Interviewer: One arginine on our target, an ANTAR domain-containing protein from Actinomycetes, meets two aspartates and a phenylalanine from a 77-residue minibinder.

The target is: MTAERGDRHDQLAPVVSAAQRVAGIVAARGRGDADGARELMRTFESEGELAGGALLVAELSLGLLHRQTGEPLEDCVRALCVEMESALG

The starting binder is: MSEETRKRKPRLYTLAVIIDLIAIVVVPILRREAIRRYENGEITEEELEDELDRIDDLFDTFDDIVDNIKDRIDALD

Modelled complex:
Amino acid sequence: MTAERGDRHDQLAPVVSAAQRVAGIVAARGRGDADGARELMRTFESEGELAGGALLVAELSLGLLHRQTGEPLEDCVRALCVEMESALG
Amino acid sequence: MSEETRKRKPRLYTLAVIIDLIAIVVVPILRREAIRRYENGEITEEELEDELDRIDDLFDTFDDIVDNIKDRIDALD
Repeated sequence: MTAERGDRHDQLAPVVSAAQRVAGIVAARGRGDADGARELMRTFESEGELAGGALLVAELSLGLLHRQTGEPLEDCVRALCVEMESALG
Repeated sequence: MSEETRKRKPRLYTLAVIIDLIAIVVVPILRREAIRRYENGEITEEELEDELDRIDDLFDTFDDIVDNIKDRIDALD
């Protein structure tokens, strides 16, 4: 695992590290690598660490959606909630 | 091609990621809670095994939802 160094890296490095591992879990699941996903899951010391990483990945994903669609972030979130209702319904 | 149609594909990609994030956060929390209840004597070993099976089924359901979303994305091409 490698974290970027910078002015605020001591305060942000644990969240970035968690997010990188969460992203790795999403990627492993996408390729059907259950063992790889499980191994990465074992590296988290708490549910809070895992949830923090997941939140950062979600924020980054929404940021990308915002840039790709050109819509305000609030509208991106609203559209996802509509799609979520449809997909779960 | 409408503007809403153009935006549907990236929305679906983002939704698939969000669903996956929910699954990977929620499932371990539920598993730990079930184990804690067993270790504290609140449930039996049989009840623990049943709960862990239900949590595994939930995880499979999240996987199925994500796969369905990916199929919908492929259909937009």

How do they fit together?

Designer: All the structures and binding effects here are computed predictions, not laboratory measurements. That arginine, target R29, forms salt bridges with binder D20 and D63, while binder F59 rests against it. The binder's first helix lays T14, L15, L21 and I24 along a largely nonpolar surface, with charged contacts at either end. Its second helix also reaches target A87 and L88.

Interviewer: True or false: compared with the start, the binder edits V17L/P28S change binding very little.

Designer: False; predicted binding improves, and both edits carry forward. Binder V17 only grazes target V57 and S61, whereas the longer leucine reaches target V26. Binder position 28 trades a contact with target M41 for a hydrogen bond to target E47, and binder I24 and V25 settle against target L50. Removing a proline may also relax the helix, but neither edit can take sole credit.

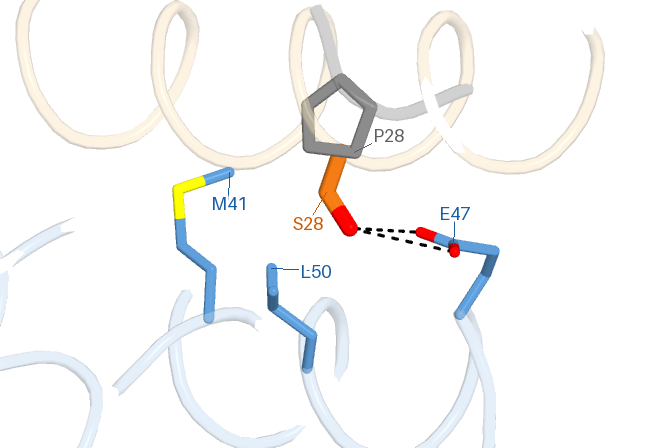
P28S is shown with the old side chain gray, the new one orange, and target M41, E47 and L50 blue. Throughout, dashed lines are the polar contacts of just the one model drawn; the discussion ignores those that don't recur across predictions.

Interviewer: Does R8Y/V27N reduce affinity relative to the best design so far?

Designer: Yes, predicted affinity decreases, so the pair is dropped. Binder R8 has a salt bridge with target E83, which tyrosine hardly reaches. Binder N27 still meets target M41, but a polar amide probably suits methionine less than valine does.

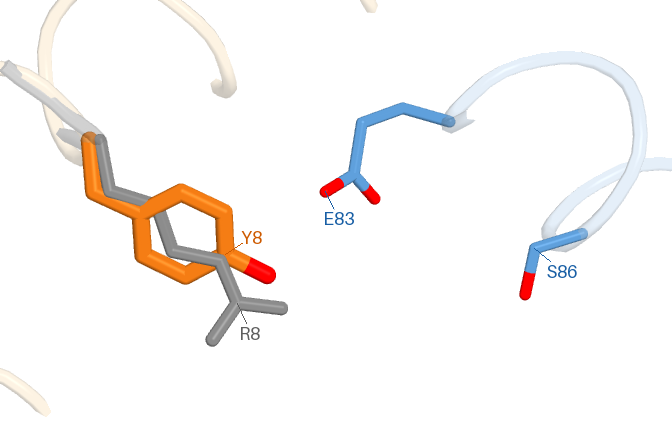
R8Y is shown with target E83 and S86.

Interviewer: Would F59E/R72K hurt the binder's grip?

Designer: Yes, modelled binding is far weaker, and both edits go. Binder F59 lies against target R29 and M41, while binder R72 hydrogen-bonds to target S86 and touches A87. The variant has no reliable placement, so I can only suspect that losing the ring or the arginine's hydrogen bonds matters.

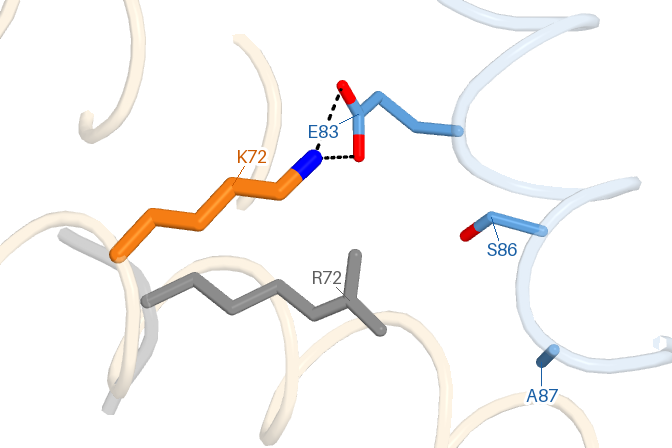
R72K is shown with target E83, S86 and A87.

Interviewer: Does T14H/F59D compromise binding?

Designer: Yes, severely in the prediction, so neither stays. Again, the binder's position is uncertain. Its T14 sits among target S61, L65 and L80, where histidine may be too bulky, but this design also removes the F59 ring, and the effects cannot be separated.

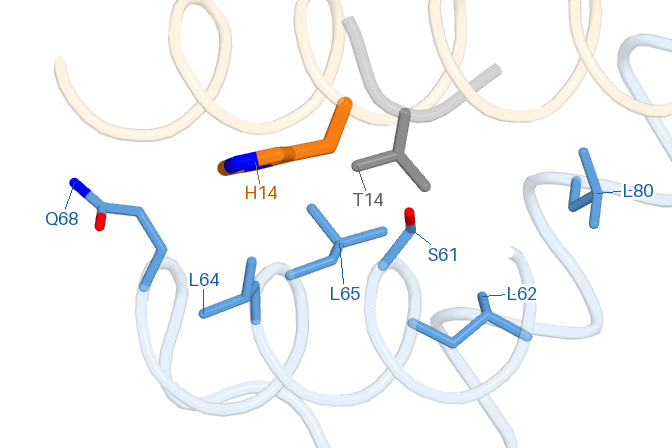
T14H is shown with target S61, L65, L80 and their neighbours.

Interviewer: Give me a call on T14V/R31D: keep, cut, or indifferent?

Designer: Keep; predicted binding improves, making this the best design so far. Valine touches the same target S61, L65 and L80 as threonine, with a methyl replacing the hydroxyl, which plausibly suits the leucines. Binder R31 only brushes the like-charged target R38, whereas aspartate forms salt bridges with target R38 and R42. Either edit, or both, could supply the gain.

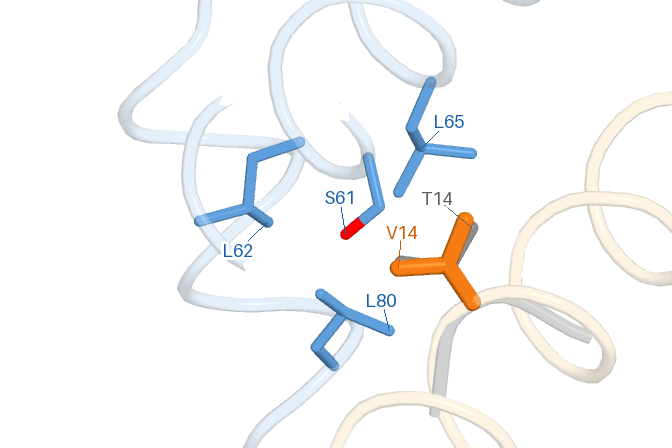
T14V is shown with target S61, L62, L65 and L80.

Interviewer: Does R8N/I18M strengthen or weaken the complex?

Designer: It is predicted to do neither, so the pair is left out. Methionine keeps binder I18's contact with target A58 and adds target L62 and M84, while asparagine gives up the salt bridge to target E83. These may cancel, or both may matter little.

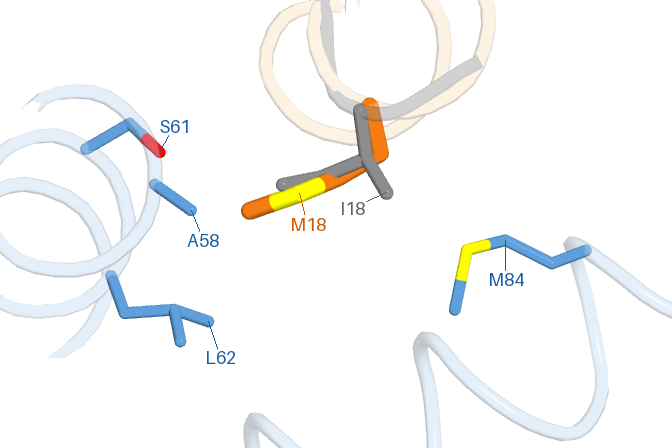
I18M is shown with target A58, S61, L62 and M84.

Interviewer: True or false: I29A/I55T changes binding very little.

Designer: False; computed binding improves, and both edits join the best design so far. Alanine still touches target E47, with less nonpolar bulk beside that charge. Binder I55 scarcely meets target R38, whereas threonine hydrogen-bonds to it. Binder R32 also gains a hydrogen bond to the backbone of target M41, though binder D31 loses its bridge to target R42. The pair seems to suit this polar region.

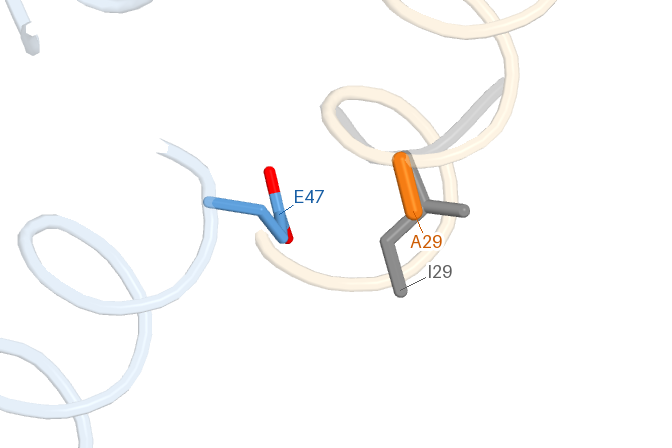
I29A is shown with target E47.

Interviewer: Does P10L/T61Y reduce affinity?

Designer: Yes, predicted affinity falls sharply, and the pair is discarded. Binder P10 rests on target L65 and Q68, while binder T61 has no consistent target contact. Both replacements are larger and might disturb the fit, but without a trustworthy bound structure, the contacts cannot explain the loss.

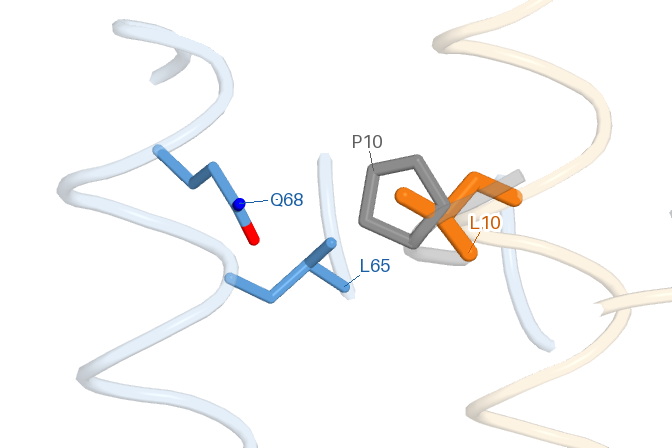
P10L is laid onto the earlier design's pose, with target L65 and Q68.

Interviewer: Would P10A/I19F hurt the grip?

Designer: No, binding is expected to hold steady, and the edits are not adopted. Alanine gives up most of the proline's contact with target L65 and Q68. Phenylalanine keeps binder I19's contact with target M84 and extends to target L88, perhaps compensating.

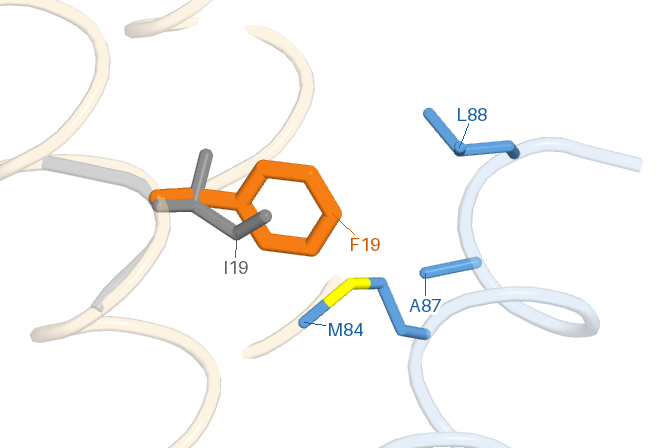
I19F is shown with target M84, A87 and L88.

Interviewer: Does I18L/I19F compromise binding?

Designer: No, in the prediction it roughly matches the best design so far, which stays. Binder I18 has no stable target contact at this stage, and leucine picks up target A58. Phenylalanine again adds target L88 to M84. Extra nonpolar contact here apparently buys little.

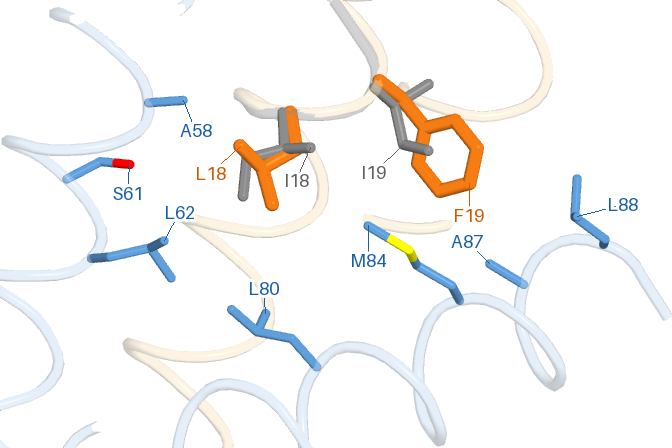
I18L/I19F is shown with target A58, M84, L88 and their neighbours.

Interviewer: Keep, cut, or indifferent on R32L/D56S?

Designer: Cut; predicted binding worsens. Binder R32 hydrogen-bonds to the backbone of target M41 and F44 and forms a salt bridge with target E47. Leucine can do neither and simply leans on E47. Meanwhile, binder D56's salt bridge to target R38 becomes a hydrogen bond from serine. Both edits remove a charge pair, so both may contribute.

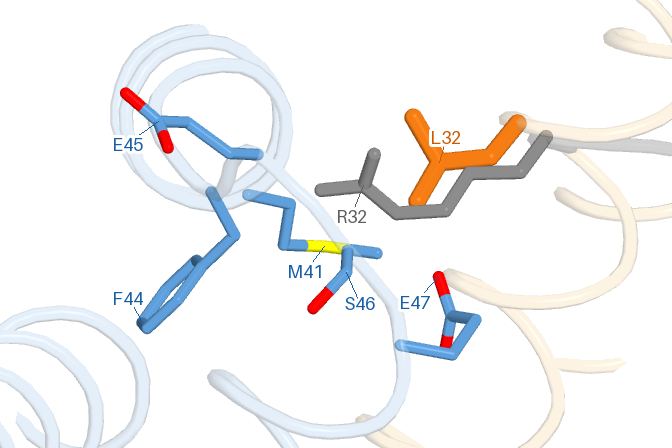
R32L is shown with target M41, F44, E45, S46 and E47.

Interviewer: Does R11K/F59R strengthen or weaken the complex?

Designer: It greatly weakens the modelled complex and is set aside. Lysine keeps binder R11's contact with target L65 but loses its bridge to target E83, and binder K7 and R8 lose their bridges too. The F59 ring, now against target R29, R38 and M41, gives way to a positive charge near R29. Repulsion probably compounds the lost packing.

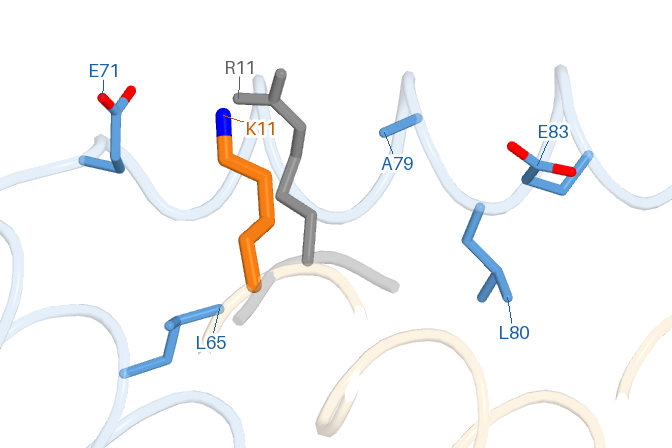
R11K is shown with target L65, E71, A79, L80 and E83.

Interviewer: True or false: K7F/F59D changes binding very little.

Designer: False; predicted binding deteriorates, so neither is retained. Binder F7 still touches target T69 but lacks lysine's bridge to target E71. Binder D59 gains a bridge to target R29 at the expense of the ring's broad contact. Replacing F59 with either charge accompanies a loss, suggesting that its packing matters, although it never changes alone.

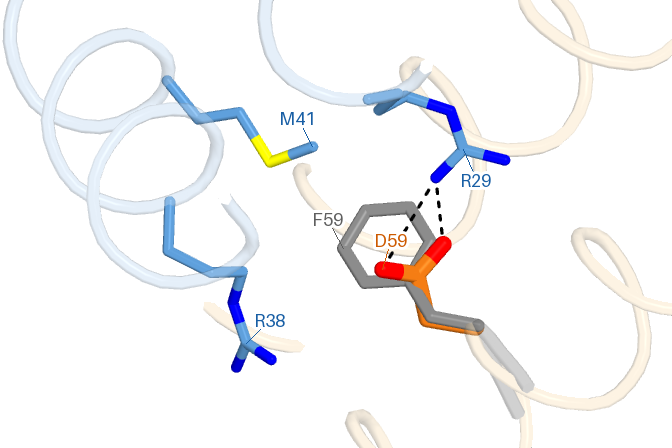
F59D is shown with target R29, R38 and M41.

Interviewer: Does L12V/D20L reduce affinity?

Designer: Yes, computed affinity drops steeply, and both are rejected. Valine loses binder L12's contact with target E83. Leucine at binder position 20 abandons the salt bridge to target R29 and only skims target V26. I suspect the bridge matters more, since the L12 contact also disappears in designs that hold steady.

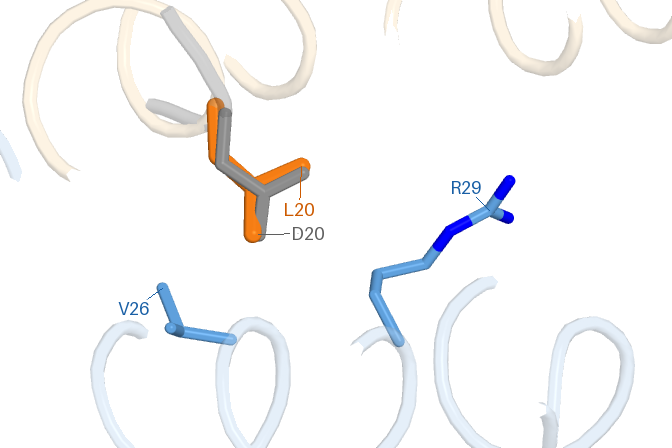
D20L is shown with target V26 and R29.

Interviewer: Would R11H/L15E hurt the grip?

Designer: Yes, it is predicted to weaken binding, so the pair goes. Histidine trades binder R11's bridge to target E83 for a hydrogen bond to target E71. Binder L15 lies against target E83 and M84; glutamate loses the methionine contact and puts a negative charge beside E83, a plausible penalty.

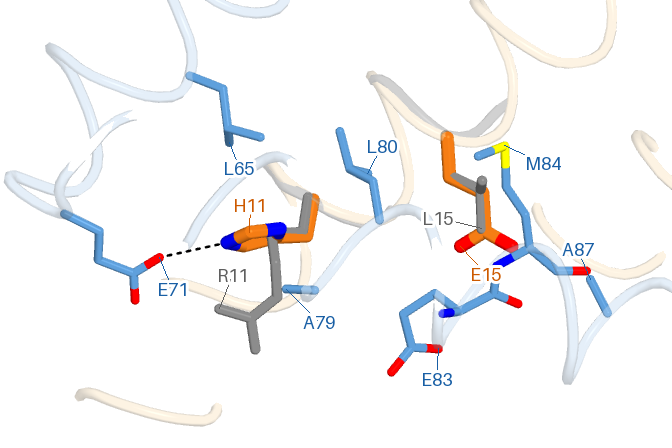
R11H/L15E is shown with target L65, E71, E83, M84 and their neighbours.

Interviewer: Does R11E/L52Q compromise binding?

Designer: No, predicted binding is about level, and the best design so far stands. Binder R11's contacts with target L65, A79 and E83 give way to a like charge near E83, while binder position 52 remains at the fringe of target R38. Binder D31 regains its bridge to target R42, but the contacts do not clearly explain the tolerance. It suggests that F59R and L15E weigh more in the earlier losses than their partners at position 11.

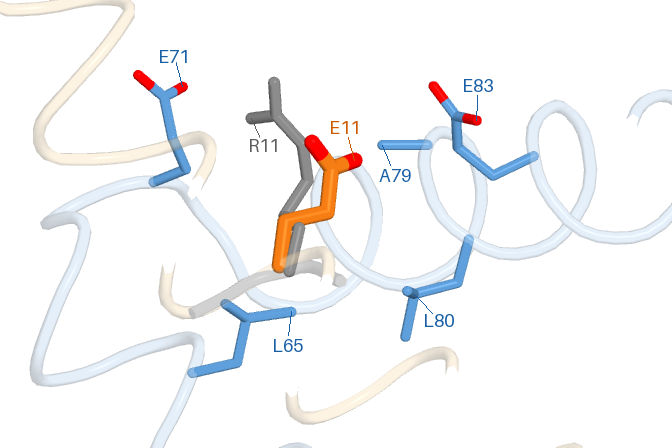
R11E is shown with target L65, E71, A79, L80 and E83.

Interviewer: Which design is best overall?

Designer: The one combining V17L/P28S, T14V/R31D and I29A/I55T. It is predicted to bind far better than the start, with a confidently modelled interface.

Its sequence is: MSEETRKRKPRLYVLALIIDLIAIVVVSALDREAIRRYENGEITEEELEDELDRTDDLFDTFDDIVDNIKDRIDALD

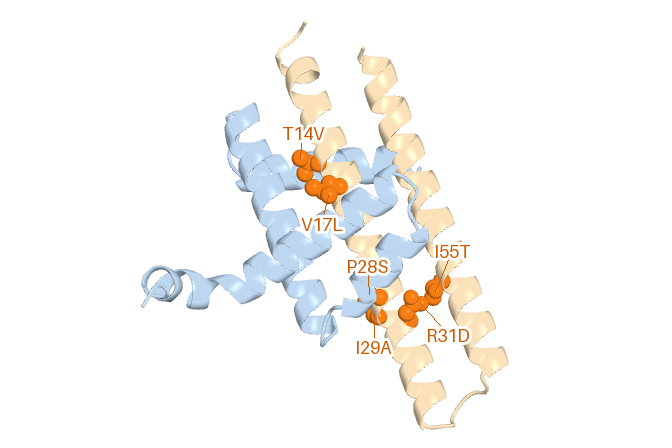
The whole final complex is shown with the target pale blue, the binder pale orange, and side chains that differ from the start as orange spheres.

Interviewer: What does this target want from a binder?

Designer: The predictions favor a nonpolar stripe with well-matched polar partners around it, though paired edits leave individual roles inferred. Binder V14, L15, L17, L21 and I24 form the stripe with aliphatic side chains. Around target R29, the favored binder has an aromatic ring at 59 and an acid at 20, alongside the unvaried D63. Target R38 is served by acids at binder 31 and 56 and a hydroxyl at 55. Near target E47, the predictions favor small residues at binder 28 and 29, with a hydroxyl at 28, plus an arginine at 32 that also reaches the target backbone.

Binder position 11 appears tolerant, and added contact from 18 or 19 brings no clear predicted gain. The changes to avoid, on these predictions, are a charge at binder 59, an acid at 15, a nonpolar replacement for D20 or R32 and, less certainly, extra bulk at 10 or 14.